Scientist: The target is the large polyvalent protein-associated domain-containing protein from Bacteria candidate phyla.

Target sequence: MDINTEQFRKIKEEAERFYKEISEIYCPYFQETISFNAKGLDHIKFSEWNKARPIKQQYMRLRLLKLAPQVIKKSHTLQEFHETKRFERQKINSRWEKRTVMVRYYGFIAITDNLRTKVKIIIKEIERGKRFFWSIIPFWKAKKNEFNNQYKKILHNGDLETQ

Starting minibinder: EEIEYNVAVVYDDNDGLIYAILVLEEDGKLYEYSVKTEEAPKSIDDFIEEAKNSKPILVANLN

The predicted pose of the binder on its target:
Amino acid sequence: MDINTEQFRKIKEEAERFYKEISEIYCPYFQETISFNAKGLDHIKFSEWNKARPIKQQYMRLRLLKLAPQVIKKSHTLQEFHETKRFERQKINSRWEKRTVMVRYYGFIAITDNLRTKVKIIIKEIERGKRFFWSIIPFWKAKKNEFNNQYKKILHNGDLETQ
Amino acid sequence: EEIEYNVAVVYDDNDGLIYAILVLEEDGKLYEYSVKTEEAPKSIDDFIEEAKNSKPILVANLN
């Protein structure tokens, strides 16, 4: 796959620069800040360990990333929640260790007053650690029905870890 | 074929316009189409047809 096209590279570089400047954003639902760390940025590219997202998904997420702080600042009500045990790498006493811990995912579906954009934002929490940005995706996608050539709107659903 | 899309309203100076962004793959290439309109589209097929009348941006070659 050739991903060296100027537009994708330009948008990716701009989005990554923007991301690094965010640091933390206050979320009313939690009454505390949400961090924007390397895990969230990597998740734009990978849905799971060593499983890269299709370029069209990466591009749309990068195009929407500027909305994440705006949405988080206005997130007063939780729409999705999931918790499960996962094998996660954690920093303990200045060392990285892997262990099974409780992981929580918080889904916010938002329409902003000024943009009326409908997006889903996922916040991740590992055990009792600082909550951080995990994902931003468009609320809908569409798939062409091969038999009648019409597009069908579908929702992004499934595991909040891979969304 | 599957497309990623979002219908966004960008209120630059409170003009009430609707921005629609479509990202779709055709013939091994990824394109972005955008439409600026005053009304929500009546169906997804109408929306895609209108968006494809715009000048696309080549995003990537997917060879």
């Amino acid at each position: 796959m050739d991903i060296n096209t100027e537009q994708f590279r330009k948008i990716k570089e701009e989005a990554e620069r923007f991301y690094k400047e965010i640091s933390e954003i206050y979320c009313p639902y939690f009454q505390e800040t949400i961090s924007f760390n390397a895990k969230g940025l990597d998740h734009i590219k990978f849905s799971e360990w060593n499983k890269a997202r299709p370029i069209k998904q990466q591009y749309m997420r990068l195009r929407l990333l500027k909305l994440a702080p705006q949405v988080i600042k206005k997130s007063h009500t939780l729409q999705e929640f999931h918790e499960t045990k996962r094998f996660e790498r954690q920093k303990i006493n200045s060392r990285w260790e892997k262990r099974t811990v409780m992981v929580r995912y918080y889904g916010f579906i938002a329409i902003t007053d000024n943009l009326r954009t409908k997006v889903k934002i996922i916040i991740k929490e590992i055990e009792r650690g600082k909550r951080f940005f995990w994902s931003i995706i468009p609320f809908w996608k569409a798939k062409k029905n091969e038999f009648n050539n019409q597009y069908k709107k579908i929702l992004h659903n499934g595991d909040l870890e891979t969304q | 074929e599957e497309i990623e899309y979002n219908v966004a309203v960008v209120y630059d100076d409170n003009d009430g316009l609707i921005y629609a962004i479509l990202v779709l793959e055709e013939d091994g290439k990824l394109y972005e189409y955008s439409v600026k309109t005053e009304e929500a589209p009546k169906s997804i097929d109408d929306f895609i047809e209108e968006a494809k009348n715009s000048k696309p941006i080549l995003v990537a070659n997917l060879n």

Colleague: Every structure and outcome here is a computed prediction, with no lab measurement behind it.

Scientist: The first step changes the binder's asparagine 6 to aspartate, where its first strand rests against target Pro138. Does that favour or disfavour binding?

Colleague: It favours predicted binding, and the variant becomes the parent sequence for further substitutions. Asp6 keeps that contact, reaches target Lys56 and hydrogen bonds to target His156. A short, negative side chain plausibly suits those neighbours.

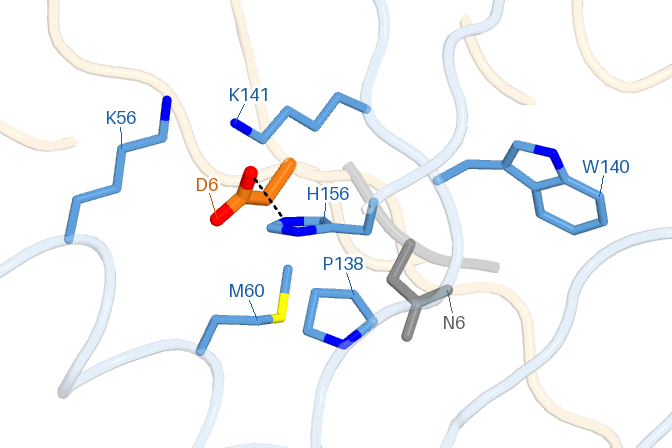
Asparagine 6 (gray) to aspartate (orange), with the old binder overlaid on the new pose and target residues including Lys56, Pro138 and His156 in blue. Here and below, any dashes link polar atoms that lie close in one sampled model; the discussion ignores those that don't recur across predictions.

Scientist: What's the verdict on tyrosine 11 to asparagine? That ring, further along the strand, touches target Thr112.

Colleague: No real change is predicted, so Tyr11 stays. Asn11 only grazes target Gln70, which suggests the ring's contact contributes little.

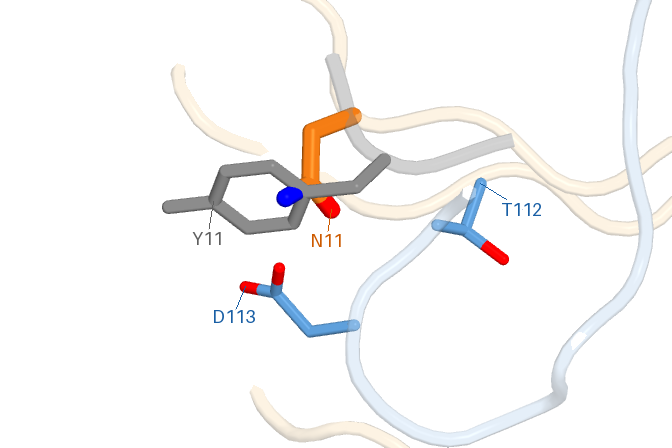
Tyrosine 11 to asparagine, with target Thr112 and Asp113.

Scientist: Would glutamate 4 to phenylalanine hurt the grip? This first-strand residue has a salt bridge with target Lys141, a backbone hydrogen bond with Lys56 and a contact with Lys143.

Colleague: Yes, predicted binding weakens greatly, and Glu4 stays. The variant has no reliable pose. Losing a negative charge among lysines might matter, but there are no contacts to establish the cause.

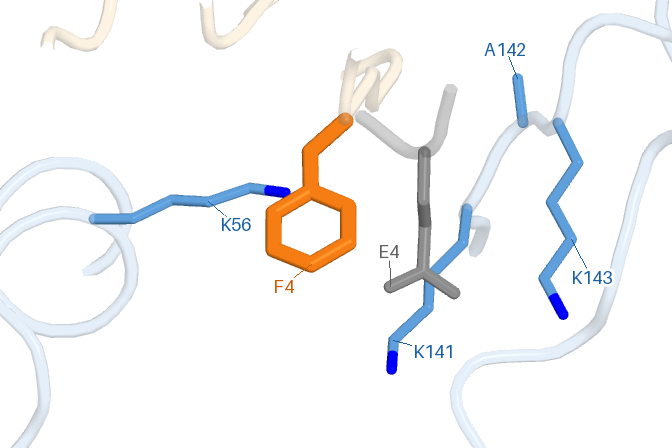
Glutamate 4 to phenylalanine, overlaid on the earlier pose beside target Lys56, Lys141 and Lys143.

Scientist: Binder Leu30, on the third strand, lies against target Ile55 and Lys56. Does leucine 30 to tryptophan favour binding?

Colleague: It strongly disfavours binding in the model and is dropped. The binder can't be placed with confidence; perhaps the double ring is too large for that spot.

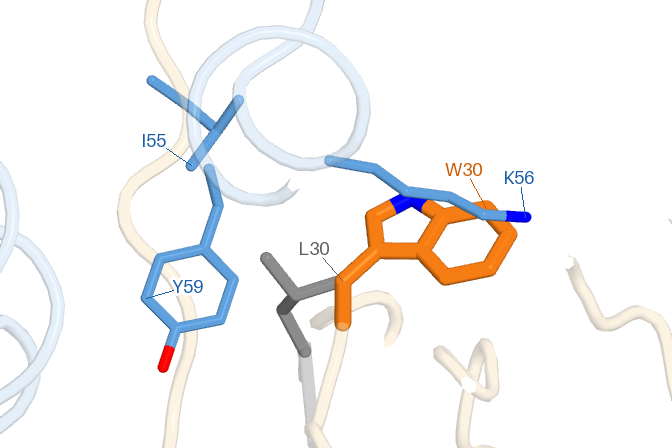
Leucine 30 to tryptophan, overlaid on the earlier pose beside target Ile55, Lys56 and Tyr59.

Scientist: And the verdict on lysine 52 to leucine? The lysine sits on the binder's helix and just brushes target Tyr151.

Colleague: Favourable: predicted binding is much stronger, and Leu52 joins the parent sequence. It packs against Tyr151, probably giving that ring a better nonpolar partner. The binder's Glu1 and Ile3 also gain contacts with target Glu146, though Glu1 brings a like charge close.

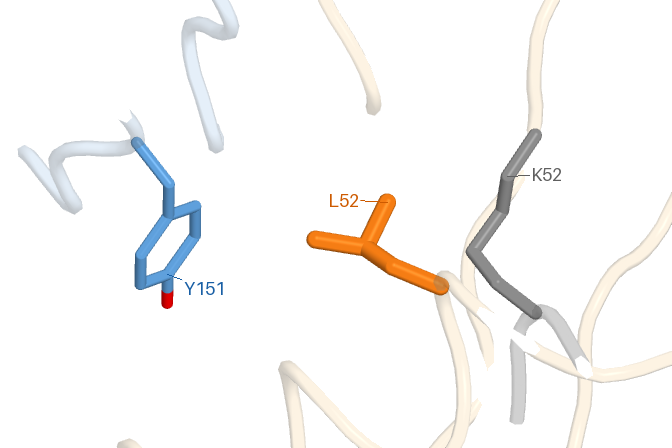
Lysine 52 to leucine, with target Tyr151.

Scientist: Would aspartate 6 to tyrosine loosen the hold? The aspartate touches target Lys56 and Pro138 and hydrogen bonds to His156.

Colleague: Yes, binding is expected to fall sharply, so Asp6 remains. The tyrosine lies against target Met60, Arg63 and Leu64 instead, and binder Val7 loses its backbone hydrogen bonds to target Phe139 and Trp140. The bulky ring seems to disrupt the pairing of the strands.

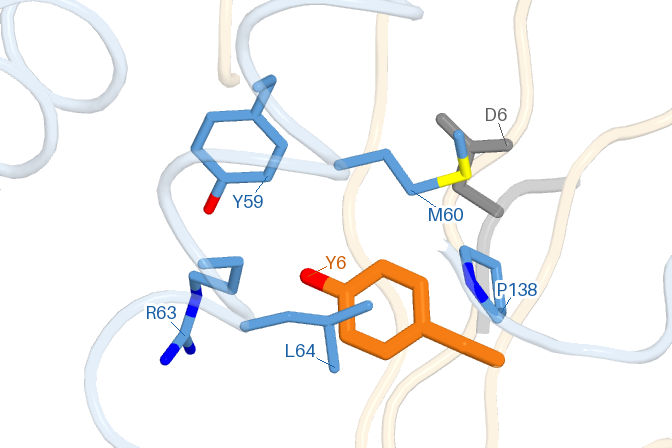
Aspartate 6 to tyrosine, with the old binder overlaid on the new pose near target Met60, Arg63 and Leu64.

Scientist: On the second strand, binder Ile18 touches target Arg116. Does isoleucine 18 to tyrosine favour or disfavour binding?

Colleague: Neither, by the prediction, and the parent sequence stands. Tyr18 meets target Leu115 instead, apparently an even trade.

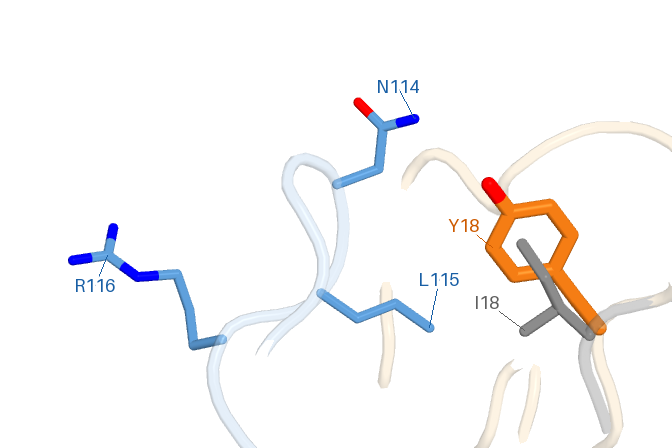
Isoleucine 18 to tyrosine, with target Asn114, Leu115 and Arg116.

Scientist: What's the verdict on combining glutamate 4 to tyrosine, isoleucine 18 to tyrosine and leucine 24 to glycine? Glu4 contacts target Lys56, Lys141 and Lys143, Ile18 meets target Arg116, and second-strand Leu24 has no lasting target contact.

Colleague: Favourable: modelled binding is stronger, and all three carry forward. Tyr4 keeps the backbone bond with Lys56 and the Lys143 contact, Tyr18 has no consistent partner, and Gly24 skims Lys56. Binder Asn61 gains a backbone hydrogen bond with target Asn4. No single substitution can take the credit, though Tyr18 alone changes little. Position 4 evidently can do without its charge here, which leaves the phenylalanine result unexplained.

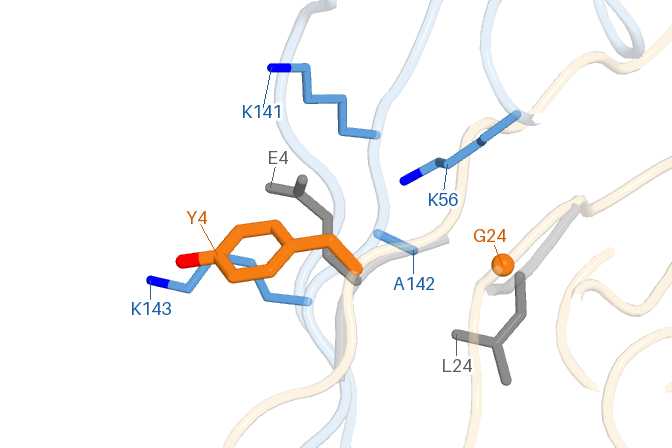
Glutamate 4 to tyrosine and leucine 24 to glycine, with target Lys56, Lys141 and Lys143.

Scientist: Would leucine 30 to lysine hurt the grip, given the leucine's contacts with target Ile55 and Lys56?

Colleague: Yes, the model has it weakening severely, so Leu30 stays. No trustworthy pose emerges. A positive charge is probably unwelcome beside a nonpolar isoleucine and another lysine.

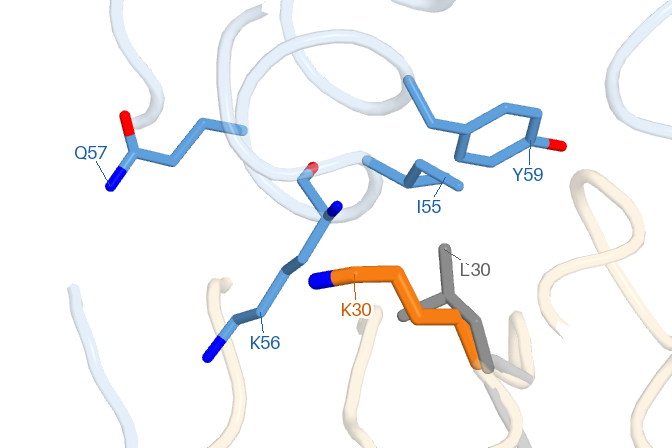
Leucine 30 to lysine, overlaid on the earlier pose beside target Ile55, Lys56 and Tyr59.

Scientist: Binder Val59, on the fourth strand, nestles against target Gln7, Phe8 and Tyr59, with a backbone hydrogen bond to Phe8. Does valine 59 to tryptophan favour binding?

Colleague: It heavily disfavours predicted binding and isn't kept. Trp59 reaches target Ile11 and hydrogen bonds to target Tyr59, but loses both the packing and the backbone bond with Phe8. Its bulk likely holds the backbones apart.

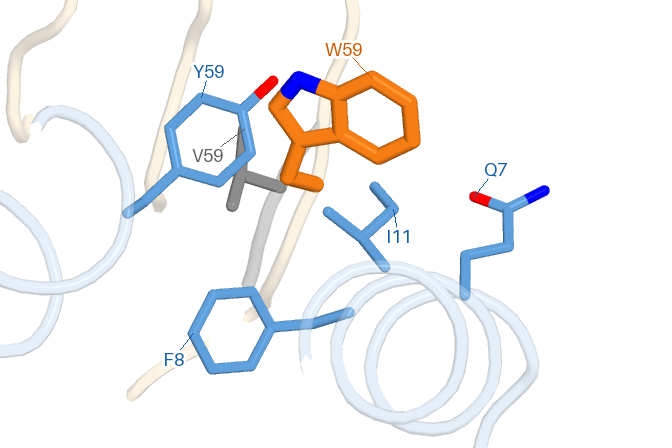
Valine 59 to tryptophan, with target Gln7, Phe8, Ile11 and Tyr59.

Scientist: What's the call on isoleucine 3 to lysine? This first-strand residue touches target Glu146 and pairs its backbone with Lys144.

Colleague: Indifferent: computed binding hardly moves, and Ile3 stays. Lys3 keeps both interactions and adds a salt bridge with Glu146, while binder Leu52 loses target Tyr151. Those changes may cancel, or the bridge may be worth little.

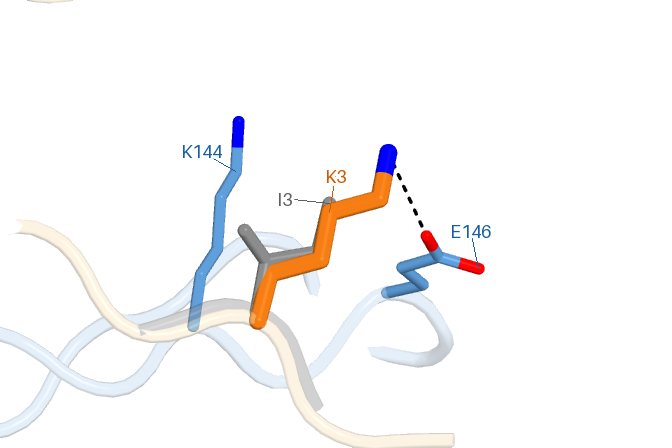
Isoleucine 3 to lysine, with target Lys144 and Glu146.

Scientist: Would glutamate 2 to glutamine, aspartate 13 to tryptophan and leucine 30 to glutamine together hurt the grip? Glu2 only brushes target Lys143 through Asn145. Asp13, in a loop, contacts target Gln70 and forms a salt bridge with Lys74, while Leu30 sits against target Ile55 and Lys56.

Colleague: Yes, predicted binding is far weaker, and none is kept. The binder adopts a different pose, with Gln2 grazing target Ile111 through Asp113, Trp13 against target Tyr151 through Lys153, and Gln30 without a stable partner. Losing the salt bridge or the leucine's packing could be responsible, but this step can't separate the substitutions.

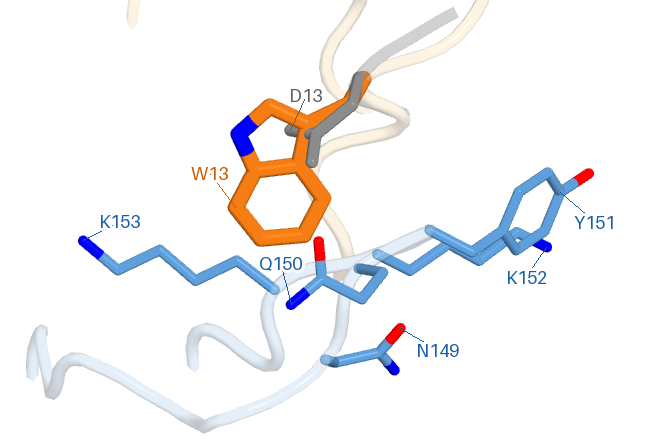
Aspartate 13 to tryptophan, with the old binder overlaid on the new pose near target Tyr151, Lys152 and Lys153.

Scientist: Does valine 7 to isoleucine favour or disfavour binding? The valine pairs its backbone with target Phe139 and Trp140, and touches Trp140, Lys141 and Ala142.

Colleague: It does neither in the model, so Val7 remains. Ile7 packs only against Trp140 but preserves the backbone bonds, which may be what matters most.

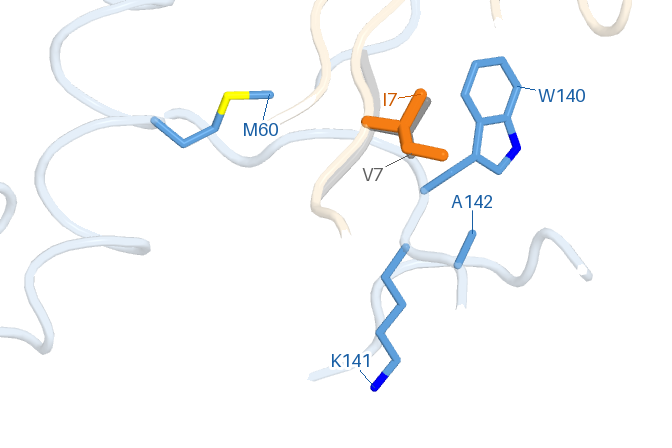
Valine 7 to isoleucine, with target Trp140, Lys141 and Ala142.

Scientist: What's the verdict on aspartate 6 to threonine, leucine 30 to valine and isoleucine 57 to leucine together? Asp6 now contacts target Met60, Pro138 and His156, Leu30 meets target Ile55 and Lys56, and fourth-strand Ile57 touches target Gln7.

Colleague: No real change is expected, and the parent sequence stands. Thr6 retains only Pro138, Val30 only Lys56, and Leu57 still meets Gln7. Modest changes in size seem tolerated in this combination, and the His156 hydrogen bond looks dispensable here.

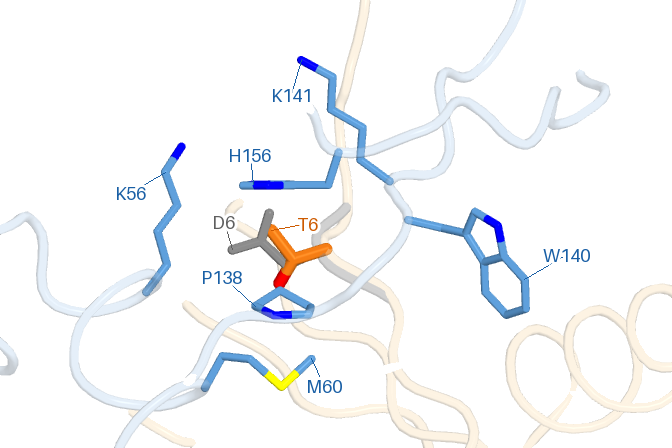
Aspartate 6 to threonine, with target Met60, Pro138 and His156.

Scientist: Would valine 59 to tyrosine weaken the hold, where the valine meets target Gln7, Phe8 and Tyr59?

Colleague: Yes, modelled binding weakens, so Val59 stays. The tyrosine keeps the backbone bond to Phe8, but trades packing there for target Ile11, and binder Asn61 loses target Asn4. Again, a ring appears too bulky.

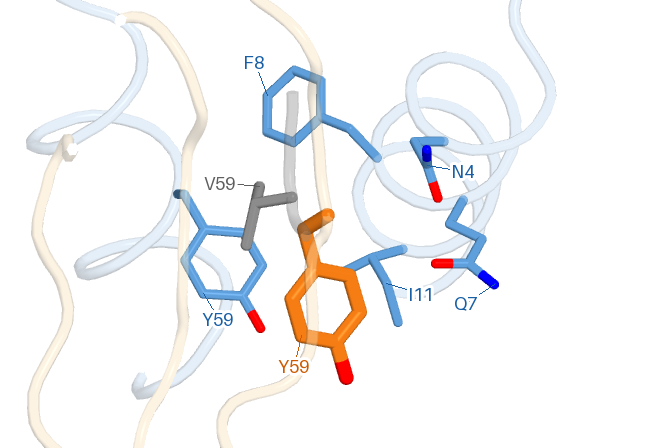
Valine 59 to tyrosine, with target Asn4, Gln7, Phe8, Ile11 and Tyr59.

Scientist: Starting from those same contacts, does valine 59 to isoleucine favour binding?

Colleague: It is predicted to make little difference and isn't adopted. Ile59 loses the Gln7 contact and the backbone bond, yet still packs against target Phe8 and Tyr59. Both aromatic variants lose that Phe8 packing, so it may matter more than the bond.

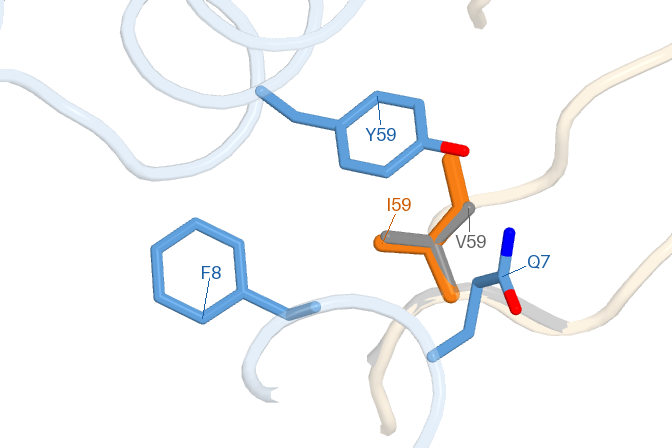
Valine 59 to isoleucine, with target Gln7, Phe8 and Tyr59.

Scientist: Which variant ranks best overall?

Colleague: The one carrying Tyr4, Asp6, Tyr18, Gly24 and Leu52. Its predicted binding is far better than the starting design's, with a confidently modelled interface.

Final sequence: EEIYYDVAVVYDDNDGLYYAILVGEEDGKLYEYSVKTEEAPKSIDDFIEEALNSKPILVANLN

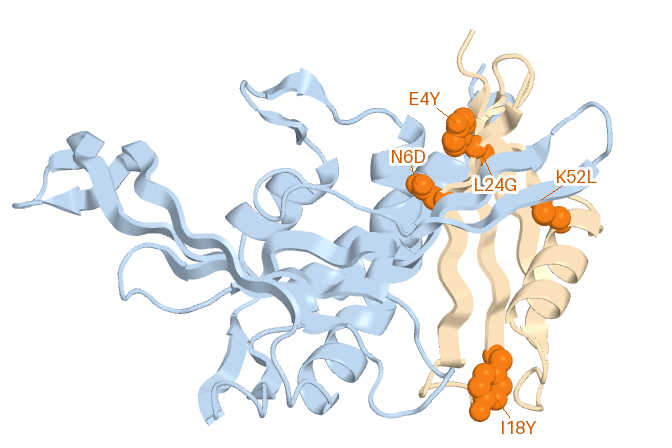
The final complex, with the target pale blue, the binder pale orange and side chains that differ from the start as orange spheres.

Scientist: So what does this target want from a binder?

Colleague: The predictions favour a first strand whose backbone pairs with target Phe139, Trp140, Ala142 and Lys144, with a compact residue such as aspartate at binder position 6 and valine or isoleucine at 7. They favour moderately sized nonpolar side chains elsewhere: Leu30 against target Ile55 and Lys56, Leu52 against target Tyr151, and valine or isoleucine at 59 against target Phe8. In the best model, the binder's acidic Asp12, Asp13, Glu32 and Asp45 also pair with target Lys66, Lys74, Arg63 and Lys153, respectively, though none is varied alone.

Binder positions 3, 11 and 18 look more forgiving. The predictions argue against large rings at 6, 30 and 59, lysine at 30, and phenylalanine at 4, even though tyrosine is accommodated there in the best variant.